Side-chain substitutions in an antibody against ribonucleoside-diphosphate reductase

The target, a Micromonosporaceae ribonucleoside-diphosphate reductase or possibly one domain of it: MAATEAVRRRVPRERVSQTRQFVIGGAEGTLTTGTQDDGQLGEIFLRIGKQGSTLSGLAEALSIVTSLALQYGTPLDLIAQHLQGTRFEPAGLTDDPEVPEVSSLLDYLGRRLAIDFPYRD

The starting antibody Fv: VH: EVKLVESGGGLVAPGGSLKLSCAASGFTFSSYGMSWVRQTPEKRLEWVAYIFYDGGEKYYPDTVKGRFTISRDNAKNTLYLQMSSLKSEDTAIYYCIRGRTLLEYWGQGTTLTVSS VL: DVLMTQTPLSLPVSLGDQASISCRSSQTVPHYNGKYFLEWYLQKPGQSPKLLIYRNSTRASGVPDRFSGSGSGTDFTLKISRVEAEDLGVYYCFQANNRTMTFGGGTKLEIK

The predicted pose of the binder on its target:
């Protein structure tokens, strides 16, 4: 029985990236996005929390898993939908005027990515 | 253009109930949190309710907690405020507002008078 | 709940004067990198309030540079360097935190 083999689209060695600093409920972090040659999102690097903390380790793991999902073809809008509306700390007011309050770090991530990489049908 | 139109205000006896509505247009309603703020006859501005963009969290000051309920219908682009156990101090103009910081878009207001 | 106390309640001025309005919070206002979640609004008669200053010191779009905000912790000030007729009305300070939104009691800026 043959299964459909997933094909990974790695980001190029040279790529456009953006790094955004943010604050959520007093917790500081950064979101770096890297794009494919066609402008689609291909990777993220989410850093938040004290080095060695649970929050920092989970943010790193999320970055790896999300980047792999994107590179194996998972639609960004599907990823963003599952991140939005999650509820846990850090949460609350942000320094981002386009996303002024969030229910979690992941709610912020999903909403920020949707703004920066809008969906197309 | 962003437009917020409140309705449902009126005269109510103490202890009564009333439901306010706010029709929203000119923006993606389901992407924004919404607030109700009232202005008393003494011109004080008082926040009375906030609801997250998806309806998942609701916040109230102690002065109205348990008496007022904010809700939204994202399919109809409509915000609601259900008020019960009304008191004379609830007399005010009630504004529908987009967001809870950076309050740039306010409706015209609807007036509630609580009087015997 | 957080209380916001504005002074003065009424501020009579002559056109061209500098005006200064104080706002004090019962709790430290949330902040990041010295940027406080503290806003100022102006309400003219017959209108809804309009945003003037956010994050304590950032002017909203279209707000003249004669308006400036400053302060930290629990004490905040709005200054108008040269009052013009269009600046008359009631000024409100405002804060939001995790679960609350609070306006100050208002300061009426009016002609002597």
């Amino acid at each position: 029985m043959a299964a459909t083999e997933a094909v990974r689209r790695r980001v190029p060695r040279e790529r456009v990236s953006q790094t955004r600093q943010f604050v959520i409920g007093g917790a500081e972090g950064t979101l770096t996005t890297g794009t494919q040659d066609d402008g689609q999102l291909g990777e993220i690097f989410l850093r938040i929390g004290k080095q060695g903390s649970t929050l920092s380790g989970l943010a790193e793991a999320l970055s790896i898993v999300t980047s792999l999902a994107l590179q194996y073809g998972t639609p960004l809008d599907l990823i963003a939908q599952h991140l939005q509306g999650t509820r846990f700390e850090p949460a609350g007011l942000t320094d981002d005027p386009e996303v002024p309050e969030v229910s979690s770090l992941l709610d912020y991530l999903g909403r920020r990515l949707a703004i920066d990489f809008p969906y197309r049908d | 253009e962003v437009k917020l139109v409140e309705s449902g205000g009126g005269l109510v006896a103490p202890g009564g109930s009333l439901k306010l509505s706010c029709a929203a247009s000119g923006f993606t309603f389901s992407s924004y949190g919404m607030s109700w703020v009232r202005q008393t006859p003494e011109k004080r501005l008082e926040w009375v309710a906030y609801i997250f963009y998806d309806g998942g969290e609701k916040y109230y000051p102690d002065t109205v907690k348990g008496r007022f309920t904010i809700s939204r219908d994202n399919a109809k682009n409509t915000l609601y405020l259900q008020m019960s156990s009304l008191k004379s101090e609830d007399t005010a103009i009630y504004y529908c507002i987009r967001g809870r910081t950076l309050l740039e878009y306010w409706g015209q207001g609807t007036t509630l008078t609580v009087s015997s | 709940d957080v209380l916001m106390t504005q002074t003065p309640l009424s501020l009579p001025v002559s056109l061209g004067d500098q005006a200064s309005i104080s706002c004090r919070s019962s709790q430290t206002v949330p902040h990041y990198n010295g940027k406080y979640f503290l806003e100022w609004y102006l309400q003219k008669p017959g209108q809804s309030p309009k945003l003037l200053i956010y994050r304590n010191s950032t002017r909203a779009s279209g707000v003249p540079d004669r308006f400036s905000g400053s302060g930290s912790g629990t004490d905040f000030t709005l200054k108008i360097s040269r009052v013009e007729a269009e600046d008359l009305g009631v000024y409100y300070c405002f804060q939001a935190n995790n679960r609350t939104m609070t306006f100050g009691g208002g300061t009426k800026l009016e002609i002597k």

The site centres on a target loop running from Gly85 to Ser103, together with helical Asp107 and Arg111 and strand residues around Val23. Numbering is sequential along each chain. Antibody residues are labelled heavy or light, and all others belong to the target. Every structure and outcome here comes from computation, not experiment. Each mutant is built on the incumbent, the best design so far, and compared with it.

My read on light N98E is that predicted affinity hardly changes. Light Asn98, in CDR-L3, only grazes Gly92 and Glu101, and the glutamate merely brushes Glu101. Little contact is at stake, and the starting design stays.

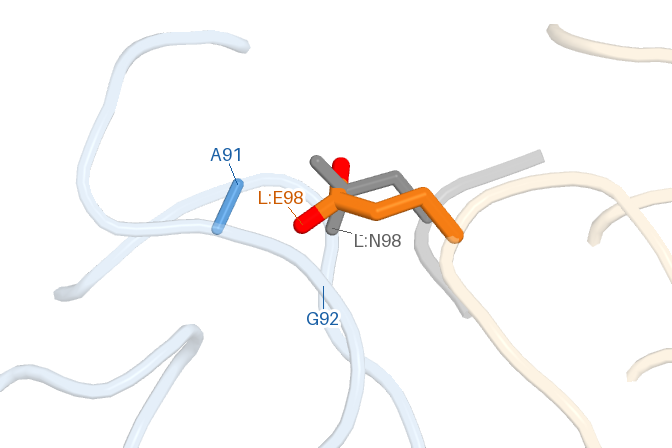
Light N98E near target Ala91 and Gly92, with the old side chain gray, the new one orange and target residues blue. In every panel, a dashed line is a polar contact in that particular model; only those that persist from model to model count as bonds in the text.

With heavy F52N, the predicted interaction suffers badly. Heavy Phe52, in CDR-H2, lies against Glu101, Val102 and Ser103, whereas the mutant cannot be placed reliably on the target. A small polar amide probably cannot replace the ring's broad packing surface.

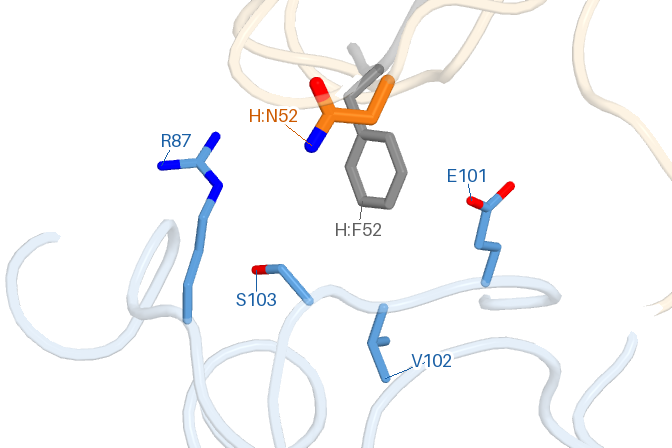
Heavy F52N with target Arg87, Glu101, Val102 and Ser103.

After heavy S31T, predicted affinity is about the same. Heavy Ser31, in CDR-H1, has marginal contact with Arg111, while threonine hydrogen-bonds to it through its own backbone. That bond needs no particular side chain, and the substitution is not kept.

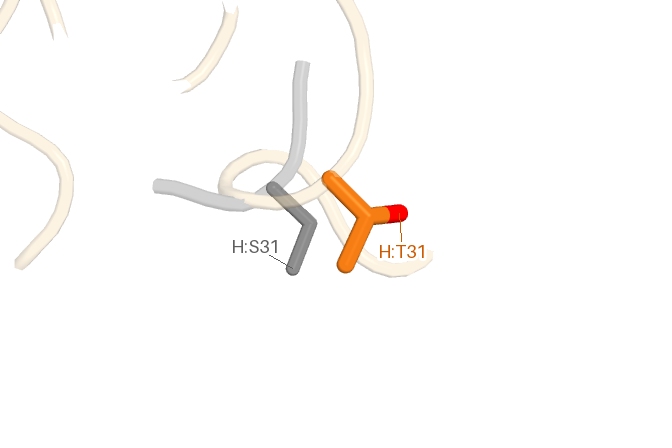
Heavy S31T, with no target residue close enough to draw.

Combining heavy E57D, light N33Y and light N97I strongly destabilizes the modelled complex. Heavy Glu57 packs against Arg87 and forms a salt bridge with it, while light Asn33 and light Asn97 skim Glu28 and Leu93, respectively. The mutant has no dependable pose, so the shorter acid cannot be judged apart from the bulkier light-chain residues.

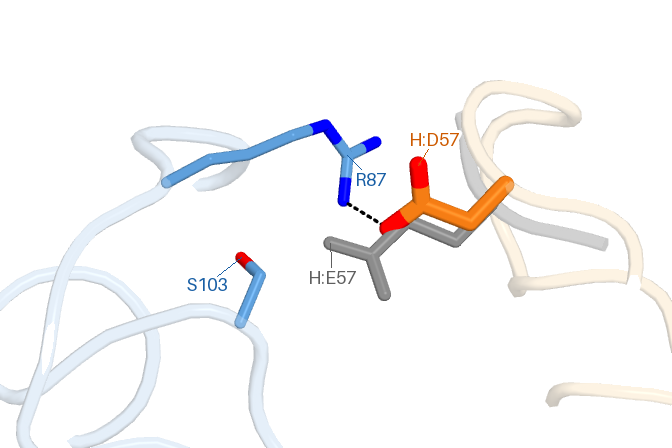
Heavy E57D with target Arg87 and Ser103.

The mutant carrying heavy Y53K, heavy G56N, light R55K and light N98K is predicted to perform far worse than the incumbent. Heavy Tyr53 hydrogen-bonds to Asp107 and the Gly85 backbone and rests against Arg111. Light Arg55 bonds to the Thr94 backbone, and the other two positions make little contact. Lysines may fail to reproduce these bonds, but no trustworthy complex emerges to show it.

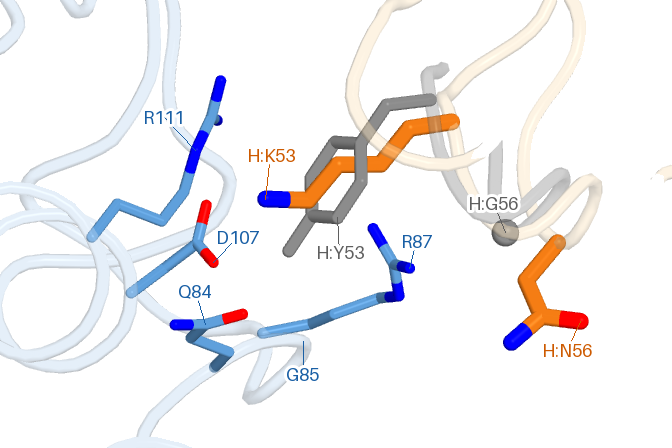
Heavy Y53K and G56N laid onto the earlier pose, with target Gln84, Gly85, Arg87, Asp107 and Arg111.

For heavy D54S with light A96V and light N97H, my read is a large loss in predicted affinity. Serine cannot keep heavy Asp54's salt bridge to Arg87, and both light positions lie at the edge of Leu93. The missing charge is a plausible cause, though the pose is uncertain and nothing isolates it.

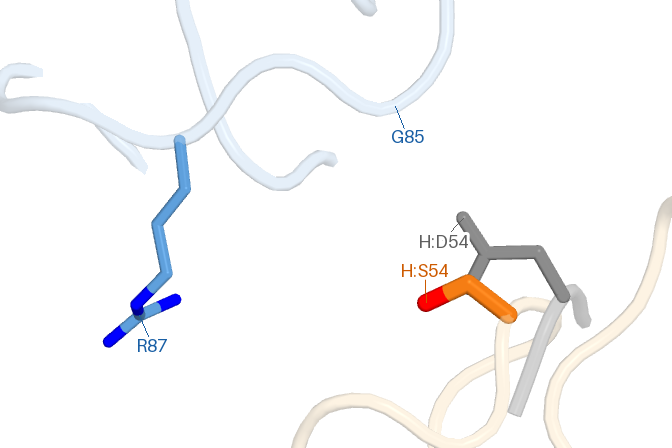
Heavy D54S with target Gly85 and Arg87.

With heavy G56L, the predicted interaction benefits. Heavy Gly56 scarcely reaches Arg87, but leucine packs against it. Arginine has a hydrocarbon stem and a flat face as well as a charge, so nonpolar contact can plausibly supplement the neighbouring salt bridges. This mutant becomes the incumbent.

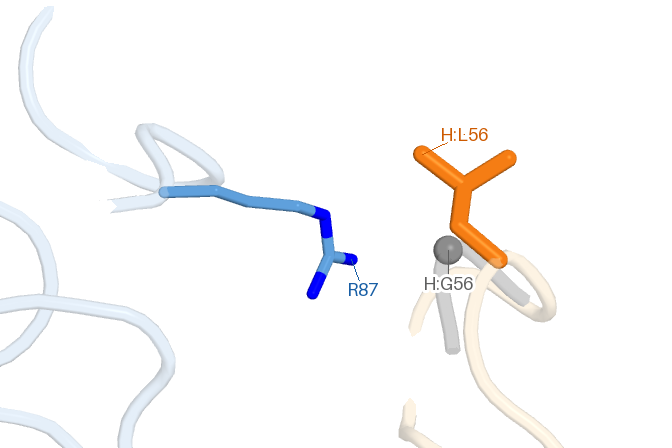
Heavy G56L with target Arg87.

After heavy Y53F, light Y32V, light N33D and light Y54V, predicted affinity is much lower, and no convincing pose remains. Phenylalanine lacks heavy Tyr53's hydrogen-bonding hydroxyl, and valine shrinks light Tyr32, which covers Val23 and Asp95. Light Asn33 bonds to Glu28 in the incumbent, so aspartate there risks repulsion. Light Tyr54, in the framework, only brushes Pro97. The blame cannot be divided among them.

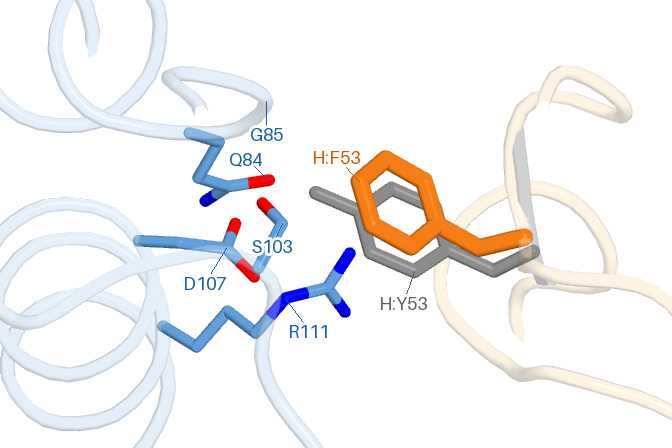
Heavy Y53F with target Gln84, Gly85, Ser103, Asp107 and Arg111.

Light F37L greatly destabilizes the computed complex. In the incumbent, light Phe37 of CDR-L1 lies against Thr94 and Asp95, while the leucine mutant finds no reliable placement. Since leucine is also hydrophobic, the ring's size or flat shape probably matters.

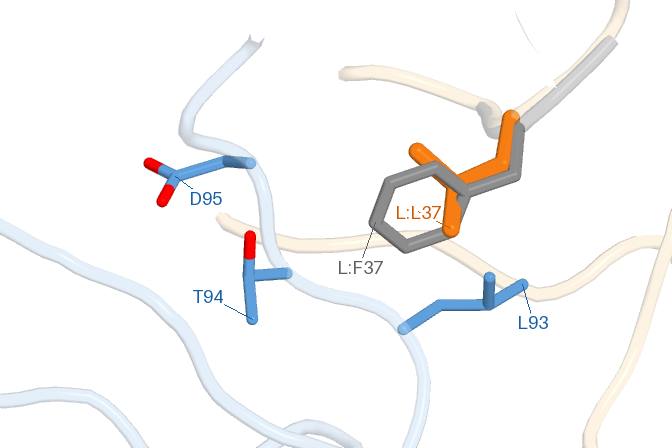
Light F37L laid onto the earlier pose, with target Leu93, Thr94 and Asp95.

A mutant with heavy Y53K, light N33Y, light R55D and light A96T is expected to fare far worse than the incumbent. It replaces the hydrogen-bonding groups of heavy Tyr53 and light Asn33, and alters a faint contact with Leu93. It also turns light Arg55, which touches Asp95, into an acid. Repulsion there is plausible, but the modelled pose is too uncertain to confirm it.

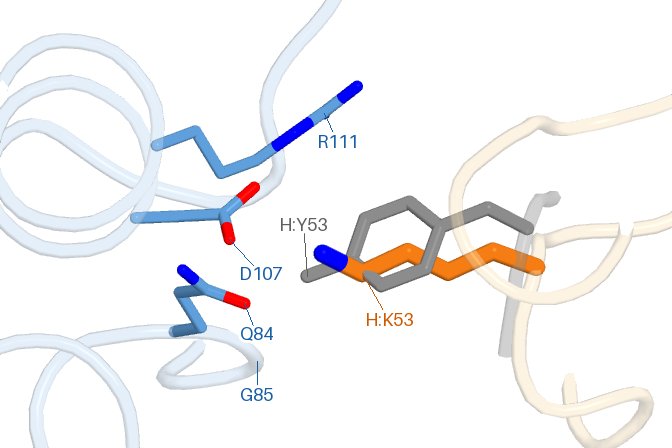
Heavy Y53K laid onto the earlier pose, with target Gln84, Gly85, Asp107 and Arg111.

My read on heavy Y53R is no real difference in predicted affinity. Arginine trades the tyrosine's hydrogen bonds and packing for a salt bridge to Asp107, but brings positive charge close to Arg111. Heavy Arg100 also stops packing against Glu101. Gains and losses seem to cancel, and the incumbent stands.

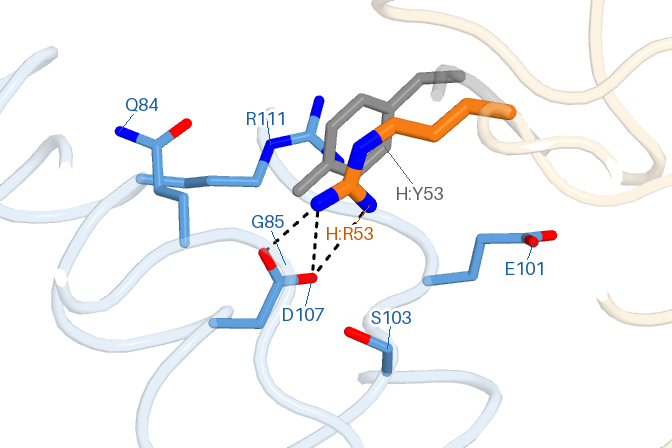
Heavy Y53R with target Gln84, Gly85, Glu101, Ser103, Asp107 and Arg111.

With heavy E57D, light H31F and light Y32G, the predicted interaction improves. Heavy Asp57 keeps the Arg87 salt bridge without the glutamate's packing. Light Phe31 just reaches Gly26, where histidine had no steady contact. Light Gly32 gives up the tyrosine's packing, but light Asn33 now rests on Val23 and makes backbone-mediated hydrogen bonds with Phe22 and Glu28. Glycine may let the loop settle closer, though no substitution can be credited alone. Light Arg55 loses its Thr94 bond, yet all three substitutions enter the incumbent.

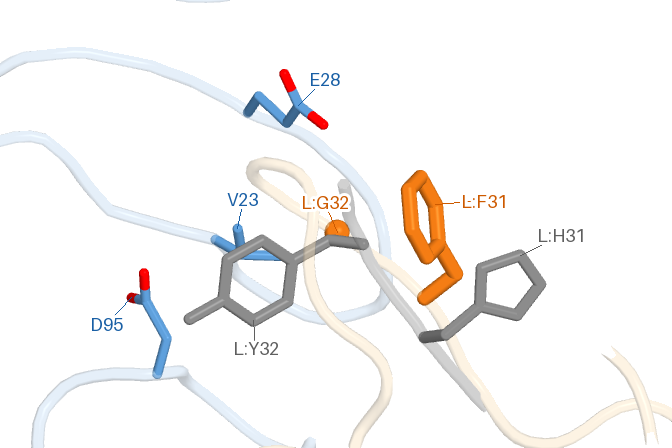
Light Y32G and H31F with target Val23, Glu28 and Asp95.

After heavy F52Y, predicted affinity is lower. The ring still meets Val102 and Ser103 but no longer packs on Glu101, and light Asn33 loses packing against Glu28. New bonds from light Asn98 to the Ala91 and Leu93 backbones do not compensate. Like asparagine earlier, tyrosine adds polarity to a spot that seems to prefer a plain ring.

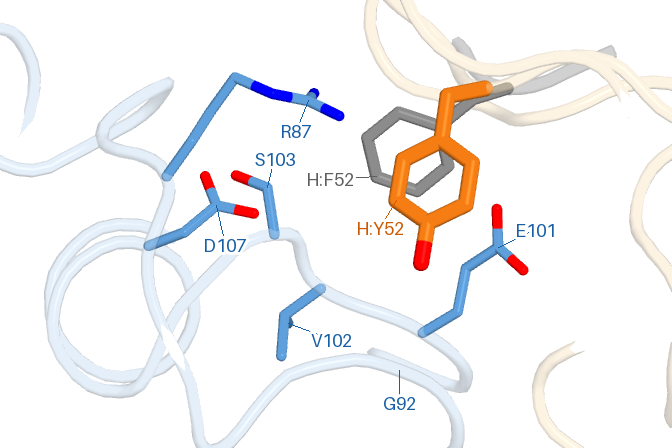
Heavy F52Y with target Arg87, Gly92, Glu101, Val102, Ser103 and Asp107.

Light N98E, on this newer background, leaves the modelled complex about as stable as before. The asparagine skims Ala91, Gly92 and Leu93, while glutamate holds no steady contact, and heavy Tyr53 loses its packing on Asp107. These shifts apparently matter little, and the substitution is set aside.

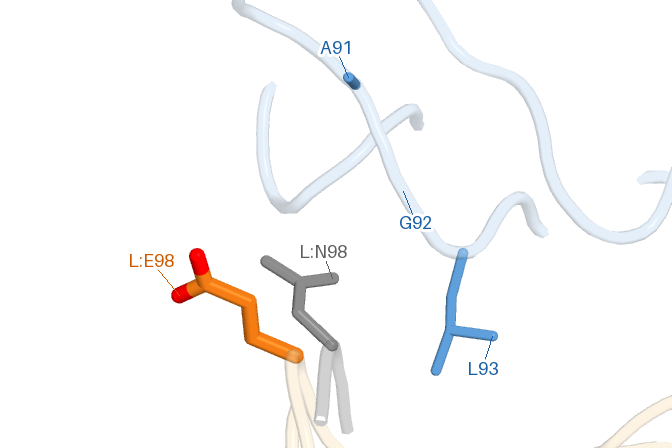
Light N98E with target Ala91, Gly92 and Leu93.

The mutant combining heavy S31P, heavy Y50R, heavy F52Y and light F37K is predicted to perform far below the incumbent, with no credible pose. Proline may disturb the backbone that bonds to Arg111, and arginine replaces heavy Tyr50, which bonds to and packs against Glu101. Both phenylalanines that proved sensitive on their own are also changed, which may account for much of the loss.

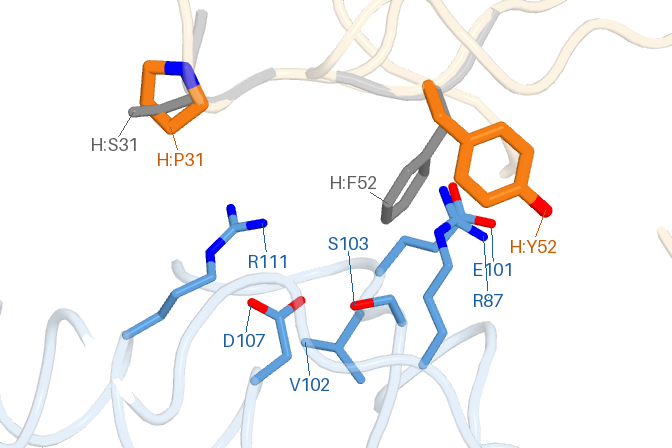
Heavy F52Y and S31P laid onto the earlier pose, with target Arg87, Glu101, Val102, Ser103, Asp107 and Arg111.

For heavy Y50H, heavy Y53R, light A96V and light N98E, my read is a gain in predicted affinity. Heavy His50 keeps the hydrogen bond to Glu101 but not the packing. Heavy Arg53 forms a salt bridge with Asp107 and packs against Arg111 despite their like charges. Light Val96 and light Glu98 turn faint contacts with Leu93 into packing, and the glutamate also bonds to its backbone. Elsewhere, light Arg55 gains a bond to the Asp95 backbone, heavy Thr101 leaves Leu93, and light Asn33 loses its Phe22 bond and Glu28 packing. Heavy Y53R and light N98E were each neutral alone, so the gain may lie in the other substitutions or in the combination. All four are kept.

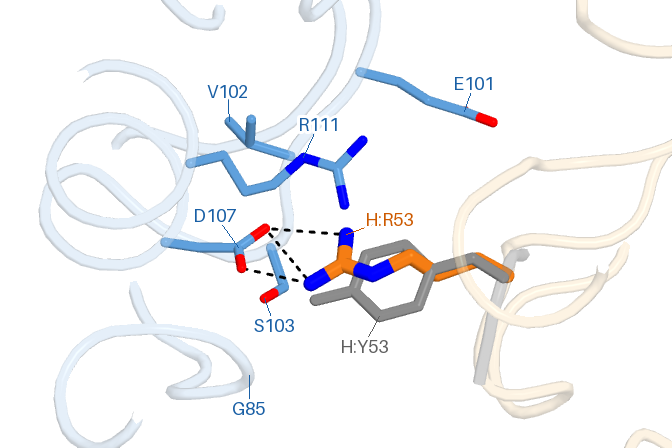
Heavy Y53R with target Gly85, Glu101, Val102, Ser103, Asp107 and Arg111.

This mutant is the best overall, carrying heavy Y50H, Y53R, G56L and E57D and light H31F, Y32G, A96V and N98E. It is predicted to bind far better than the start, although its modelled interface is only moderately certain.

The final sequences: VH: EVKLVESGGGLVAPGGSLKLSCAASGFTFSSYGMSWVRQTPEKRLEWVAHIFRDGLDKYYPDTVKGRFTISRDNAKNTLYLQMSSLKSEDTAIYYCIRGRTLLEYWGQGTTLTVSS VL: DVLMTQTPLSLPVSLGDQASISCRSSQTVPFGNGKYFLEWYLQKPGQSPKLLIYRNSTRASGVPDRFSGSGSGTDFTLKISRVEAEDLGVYYCFQVNERTMTFGGGTKLEIK

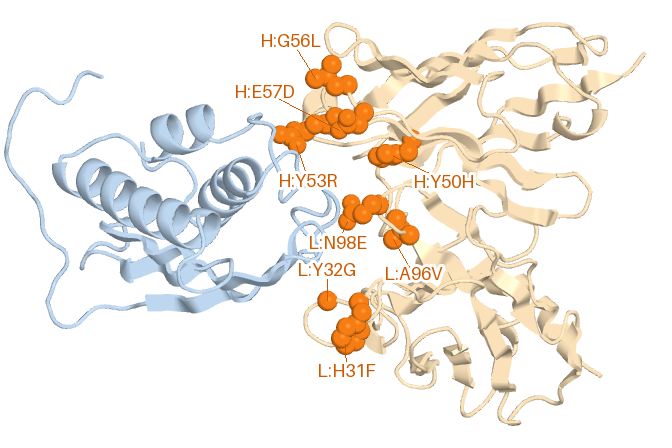
The whole final complex, with the target pale blue, the antibody pale orange and side chains that differ from the start as orange spheres.

The predictions favor phenylalanine at heavy 52, against Glu101 through Ser103, and at light 37, against Thr94 and Asp95. They favor surrounding Arg87 with acids at heavy 54 and 57 and a leucine at heavy 56. Glu101 is met by heavy Arg100 and a hydrogen-bonding ring at heavy 50, while Asp107 accepts either tyrosine or arginine at heavy 53. With less individual evidence, the models support packing on Leu93 from light 96 and 98, on Pro97 from heavy Leu102 and light Arg55, and on Val23 from light Asn33 beside a glycine.

The clearest things to avoid are polar replacements at heavy 52 and leucine in place of the ring at light 37. Lysine at heavy 53, loss of the acid at heavy 54, and replacement of light Asn33 or Arg55 appear only in unfavorable combinations. They call for caution rather than exclusion, since heavy E57D and light A96V each appear in both a losing mutant and a winning one.